# Exploring a nanobody interface with dihydrofolate reductase

The target was dihydrofolate reductase from Myxococcia: MRVSLIAAAASNGVIGLDGEIPWTLPDDQRFFRDQTSGHCIVIGRKTFDSIGKALPGRKNLVLSRRPHEPVADVEFFVDLPSAITWARDQAVAHCFIAGGEAIYREGLALADSIYLTRVDAEPEGDTRFPDIDEEIWECVDRRPHKIDARHAHTFAIETWARRI

The starting nanobody, numbered sequentially along its chain, was: QVQLVESGGGLVQAGGSLRLSCAASGSLSSINVVGWYRQAPGKQREVVATSYGTGVIEYADSVKGRFTISRDNDKNTVDLQMNNLKPEDTADYYCRARKVGPDLSSSSYWGQGTQVTVSS

All structures and outcomes here came from computer models, and none was measured experimentally.

## 1. T54N+S106K

We begin with T54N+S106K, which was predicted to bind far more loosely than the running best, our starting nanobody. In CDR2, Thr54 had hydrogen-bonded to target Asp49 and nestled against Phe48 and Gly52. In CDR3, Ser106 had only grazed the target's Gly19–Ile21 loop. The variant could not be placed reliably on the enzyme, so we could not tell which mutation mattered.

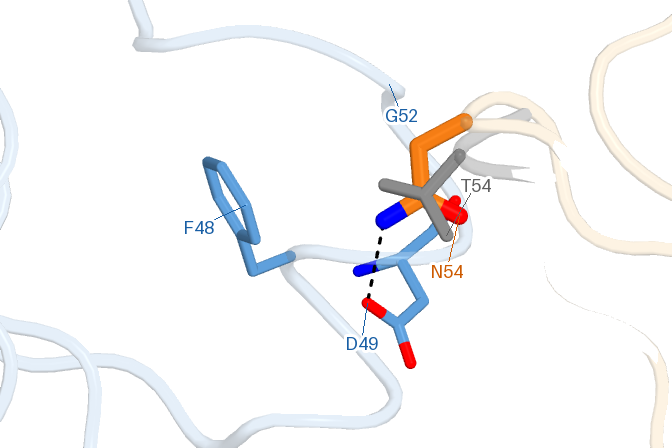
T54N beside target Phe48, Asp49 and Gly52, with the old side chain gray, the new one orange and target residues blue. Only one of the repeated predictions is pictured each time, with dashes for its possible hydrogen bonds; the text counts only contacts that most of the models share.

## 2. E58W+D103M+S108K

The binder bearing E58W+D103M+S108K was predicted to fall far short of the running best. CDR2's Glu58 had formed a salt bridge with target Lys46. In CDR3, Asp103 had rested against target Gln29, and Ser108 had hydrogen-bonded to Glu20. No dependable complex emerged, perhaps because so much polar complementarity was altered at once.

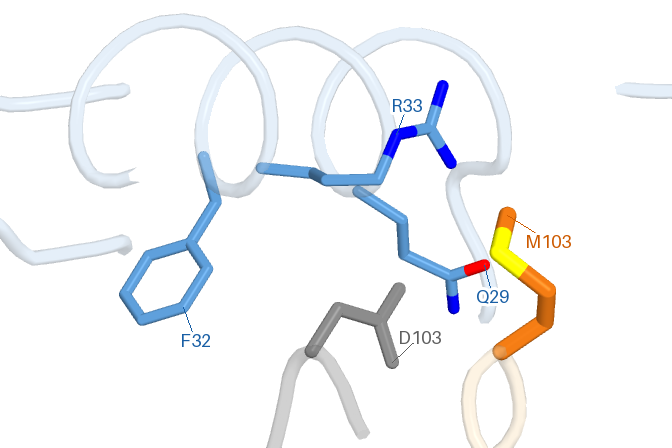
D103M, laid onto the earlier design's pose, near target Gln29, Phe32 and Arg33.

## 3. E58D+S107T

Once E58D+S107T was introduced, the predicted interaction strengthened, and this became the running best. Notice that the shorter acid changed partners: Asp58 formed salt bridges with target Arg45 and Arg66 in place of Lys46. CDR3's Thr107 brushed target Glu20, as serine had, while binder Arg98 stopped packing against Gly19. The arginine pairing offered an appealing explanation, although either mutation could have contributed.

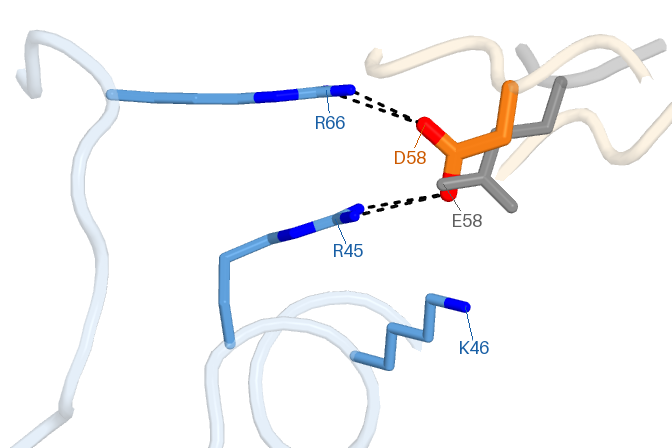
E58D among target Arg45, Lys46 and Arg66.

## 4. L104K+S108L

With L104K+S108L, predicted binding weakened sharply, and no credible pose remained. CDR3's Leu104 had sat against a largely hydrophobic target patch of Phe32, Thr47, Ile51 and Leu55, where a charge would plausibly be costly. Leucine at 108, meanwhile, lacked the hydroxyl that serine could offer target Glu20. Either mismatch might have been enough.

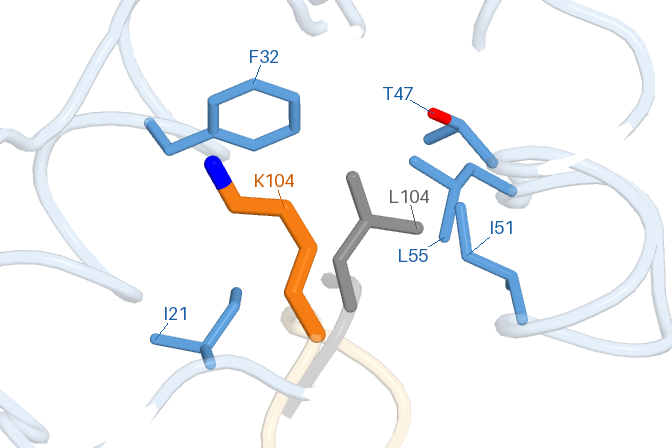
L104K near target Ile21, Phe32, Thr47, Ile51 and Leu55.

## 5. D103T

D103T was predicted to bind more loosely than the running best. In that design, CDR3's Asp103 had settled into salt bridges with target Arg33 and Arg58. Threonine gave these up and leaned against Gln29 and Phe32 instead. This mutation came alone, so we could reasonably infer that its modest packing did not repay the lost charge pairing.

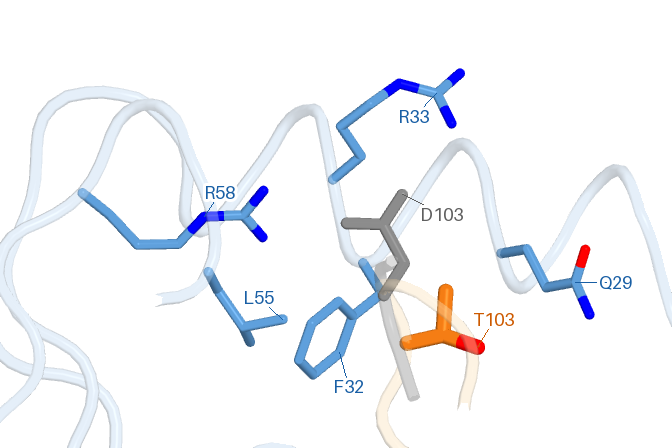
D103T near target Gln29, Phe32, Arg33 and Arg58.

## 6. I57Y+D103W

The binder bearing I57Y+D103W was predicted to perform like the running best, and was not carried forward. Tryptophan also surrendered the salt bridges, but spread across target Gln29, Phe32, Arg33, Leu55, Pro56 and Arg58. In CDR2, Tyr57 made a backbone hydrogen bond to target Arg66, which isoleucine had scarcely reached. Elsewhere, binder Asn32 gained a hydrogen bond to Ser50, and Leu104 lost contact with Thr47. Broad aromatic packing may have compensated for the missing charge, possibly with help from Tyr57.

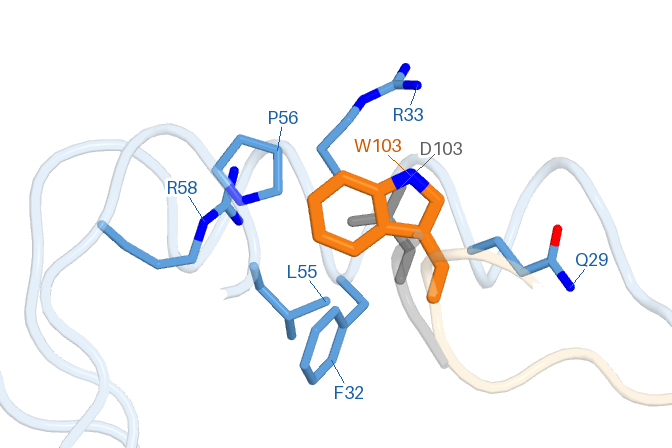
D103W with target Gln29, Phe32, Arg33, Leu55, Pro56 and Arg58.

## 7. D103P+S106F+T107S

Once D103P+S106F+T107S was introduced into CDR3, the predicted interaction weakened greatly, and the binder's placement became uncertain. Proline removed the acid facing target Arg33 and Arg58 and may have constrained the loop. Phenylalanine added bulk where Ser106 had lain against target Glu20, and position 107, at the edge of that same residue, reverted to serine. Their effects could not be separated.

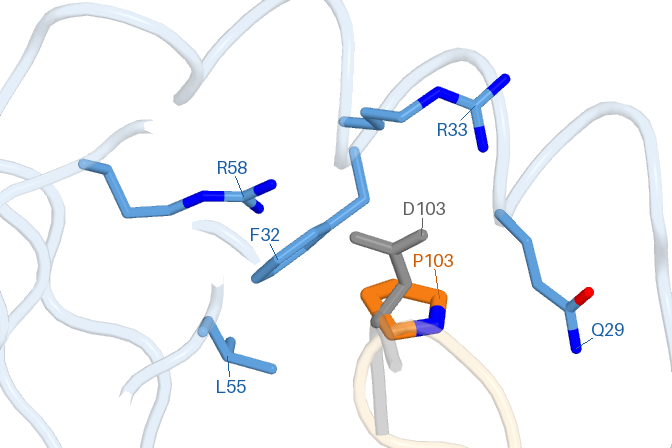
D103P near target Phe32, Arg33 and Arg58.

## 8. T107A

With T107A, predicted binding weakened. Both threonine and alanine made only glancing contact with target Glu20, so the contacts did not explain the loss. Threonine may have helped shape CDR3.

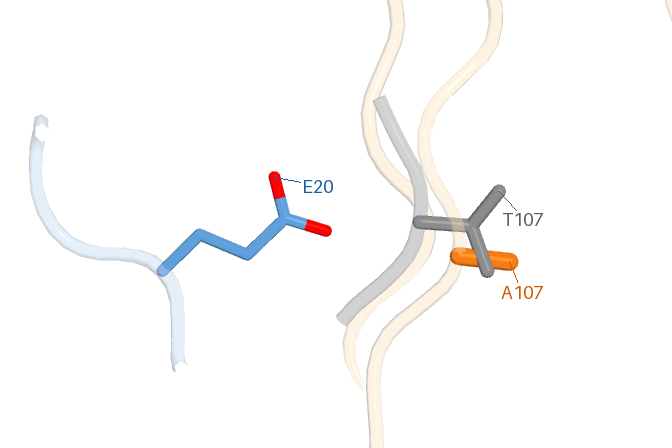
T107A beside target Glu20.

## 9. V33L+G53Y+R96F

V33L+G53Y+R96F was modelled as a looser binder than the running best. In CDR1, Leu33 largely lost valine's contact with target Ser50. In CDR2, Tyr53 reached much further than glycine, making a backbone hydrogen bond with target Asp49 and covering Ser50 through Gly52, while nearby contacts rearranged. In CDR3, Phe96 found no lasting partner, whereas arginine had hydrogen-bonded to the backbone of target Asp18 and formed a salt bridge with Glu20. Those losses may have outweighed the added packing.

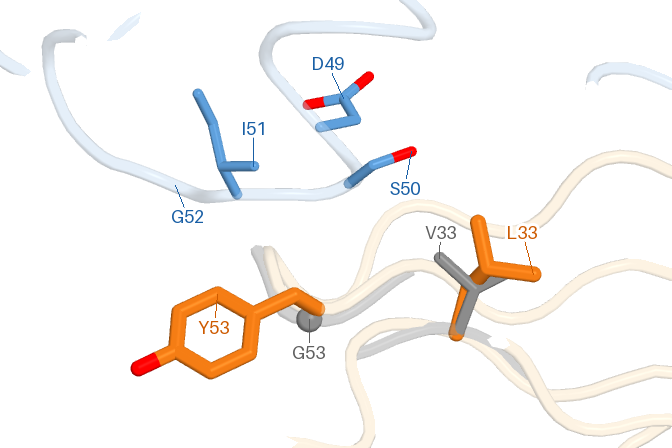
G53Y and V33L beside target Asp49, Ser50, Ile51 and Gly52.

## 10. Y52F+G53W+T54R

The binder bearing Y52F+G53W+T54R, all in CDR2, was predicted to underperform the running best. Phe52 kept tyrosine's contact with target Asp49 but lost Ser50. Trp53 rested on target Gly52, while Arg54 only skimmed it and lacked threonine's hydrogen bond to Asp49. Binder Asn32 also lost its bond to the Ile51 backbone. The loop appeared to have loosened its hold on this helix end.

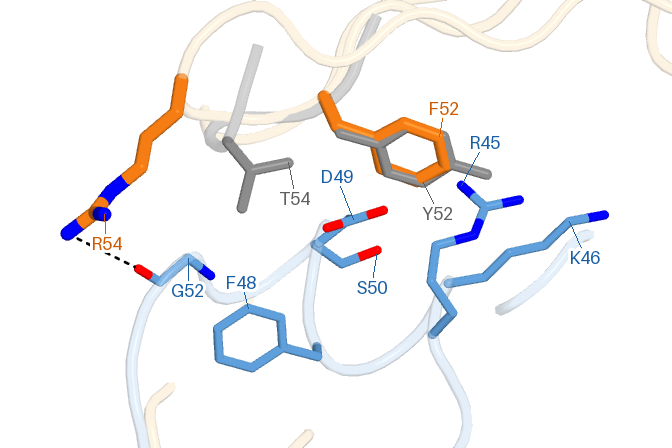
Y52F and T54R near target Phe48, Asp49, Ser50 and Gly52.

## 11. V33T+D103N

Once V33T+D103N was introduced, the predicted interaction weakened severely. Both mutations kept roughly the same shape while changing the chemistry. Thr33 traded packing against target Ser50 for a hydrogen bond to its backbone. Neutral Asn103 lost the salt bridges to target Arg33 and Arg58 and shifted toward Gln29 and Phe32. That echoed D103T and again suggested that a small residue here needed its charge, though Thr33 may have added to the cost.

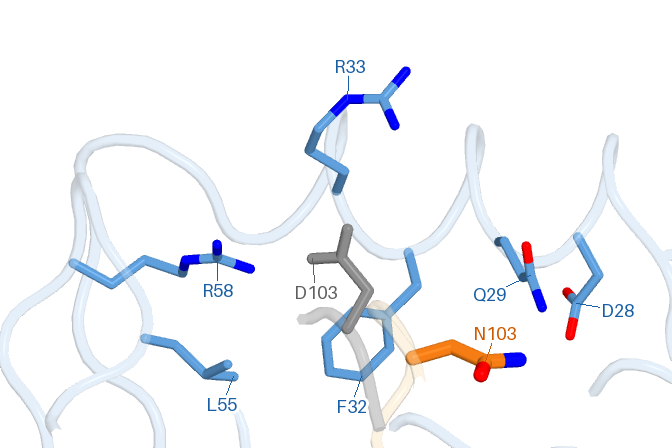
D103N near target Gln29, Phe32, Arg33 and Arg58.

## 12. N32Q+R98K

With N32Q+R98K, predicted binding fell steeply, conservative as both mutations looked. In CDR1, the longer Gln32 lay against target Ile51 without asparagine's hydrogen bond to its backbone. In CDR3, Lys98 preserved arginine's bond to the backbone of target Gly19. The lost bond may have mattered, but hardly accounted for so large a drop.

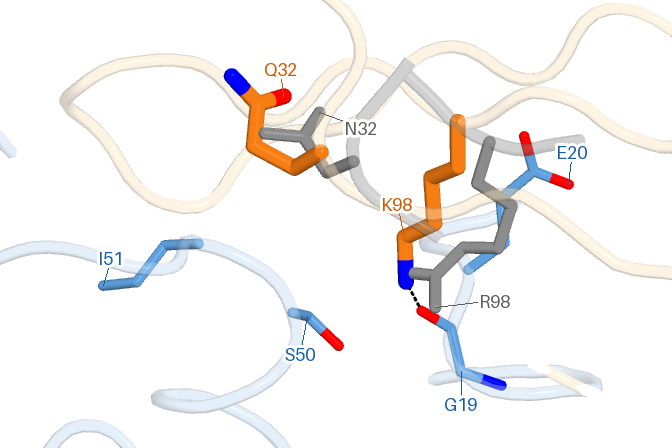
R98K and N32Q near target Gly19, Glu20, Ser50 and Ile51.

## 13. R96K+S106N

R96K+S106N was predicted to bind far more loosely than the running best. Lys96 retained the salt bridge to target Glu20 but lost the hydrogen bond to Asp18's backbone. Asn106 left Glu20 for a backbone hydrogen bond to target Thr24, and binder Arg98 now also paired with Glu20. Positive charge alone may have been insufficient at 96, where arginine's branched tip could span neighboring partners, although Asn106 clouded that inference.

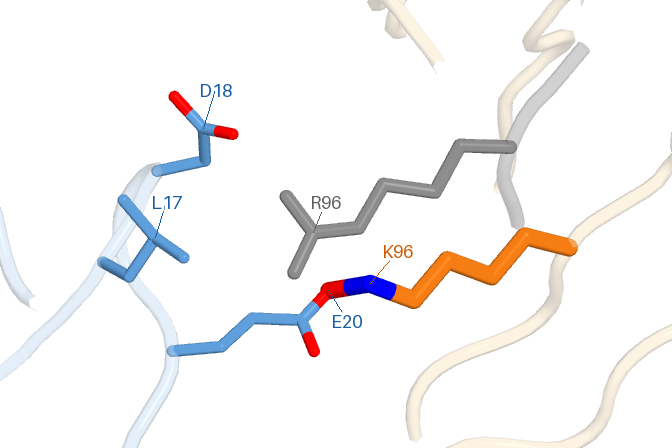
R96K beside target Leu17, Asp18 and Glu20.

## 14. N32I+T54P+S105R

The binder bearing N32I+T54P+S105R was predicted to lag far behind the running best, with no trustworthy pose. Isoleucine could not reproduce Asn32's hydrogen bond to target Ile51, and proline lacked Thr54's hydrogen-bond donors for Asp49. In CDR3, a large cation replaced a serine that had just brushed target Gln29. Any of these could have disturbed the fit.

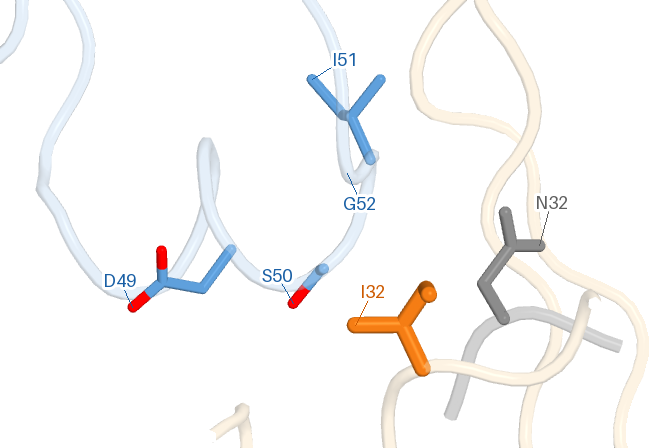
N32I near target Asp49, Ser50, Ile51 and Gly52.

## 15. G53I+T54R+S105T

Once G53I+T54R+S105T was introduced, the predicted interaction strengthened, giving a new running best. Ile53 lay lightly along target Asp49 through Gly52, and Thr105 made firmer contact with Gln29 than serine had. Arg54 rested against target Phe48 and Gly52, giving up the hydrogen bond to Asp49. Elsewhere, binder Asn32 gained a hydrogen bond to the Ser50 backbone, and Ser106 gained one to Glu20. T54R had now appeared in both a loss and a gain, so its own contribution remained unclear.

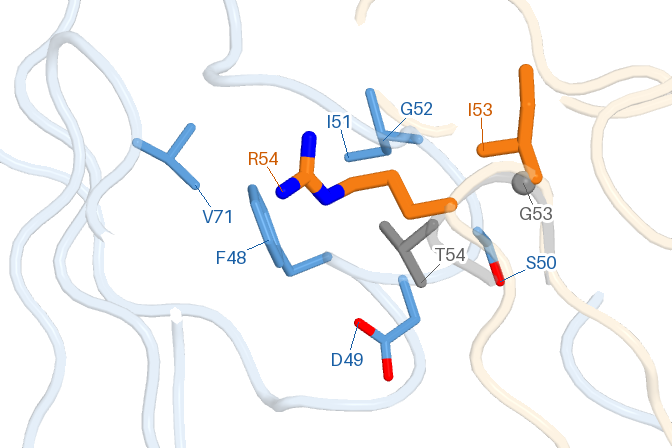
T54R and G53I near target Phe48, Asp49, Ser50, Ile51 and Gly52.

## 16. R54T

With R54T, predicted binding improved, and the mutation was kept. The restored threonine hydrogen-bonded to target Asp49 again and packed against it and Phe48. Its neighbors settled in too: Tyr52 reached target Lys46, while Ile53 gained a backbone hydrogen bond with Asp49 and packing against Ile51. The compact side chain apparently let CDR2 seat more closely. This suggested that the previous gain had come from Ile53, Thr105 or both, despite the arginine.

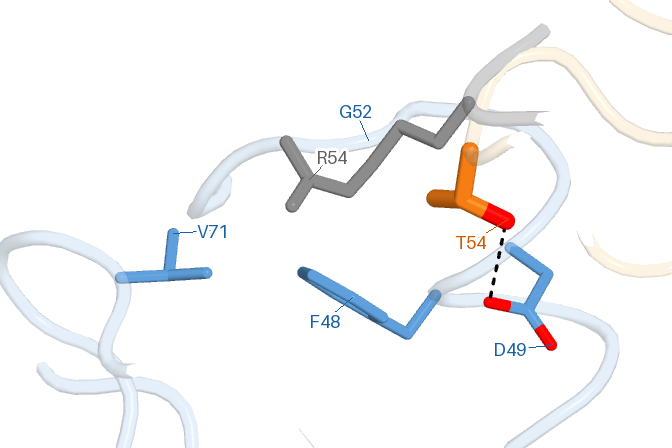
R54T beside target Phe48, Asp49 and Gly52.

## What the predictions favor

That last variant was the best overall. It carried G53I+E58D+S105T+S107T relative to the start, and was predicted to bind far better, with a confidently modelled interface.

Its sequence was: QVQLVESGGGLVQAGGSLRLSCAASGSLSSINVVGWYRQAPGKQREVVATSYITGVIDYADSVKGRFTISRDNDKNTVDLQMNNLKPEDTADYYCRARKVGPDLTSTSYWGQGTQVTVSS

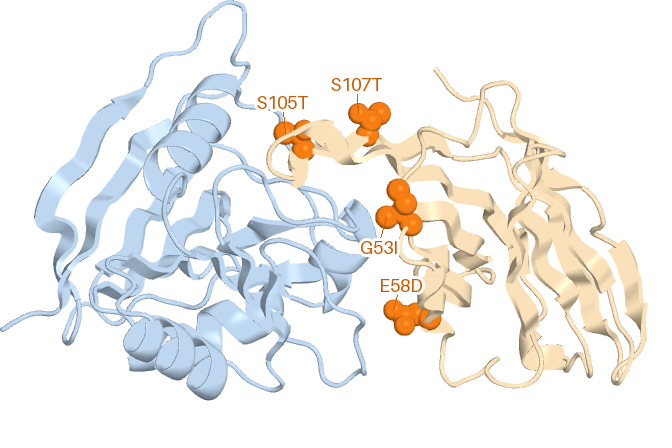
The final complex, with the target pale blue, the binder pale orange and side chains differing from the start shown as orange spheres.

So what did this target want? Around its Phe48–Ile51 helix end, the predictions favored a close fit with well-placed hydrogen bonds. Binder Thr54 had the most direct support, accompanied by Asn32, Val33, Tyr52 and Ile53. Nearby, hydrophobic Val100 and Leu104 covered target Ile51, with the leucine extending to Thr47 and Leu55.

Around that core, the predictions favored matching charges. Binder Asp58 faced target Arg45 and Arg66, and binder Asp103 faced target Arg33 and Arg58. The target's acidic Asp18–Glu20 loop was met by binder Arg96, Arg98 and framework Arg45, together with the small polar residues Ser106, Thr107 and Ser108. Threonine at 105 supplied packing against target Gln29.

The clearest things to avoid were threonine at 103, alanine at 107 and arginine at 54, each predicted to be inferior in a single-mutation comparison. Combined mutations gave more tentative warnings against a charge at 104, bulk at 106 or 108, and replacing Asn32 or Arg96, even with close chemical relatives.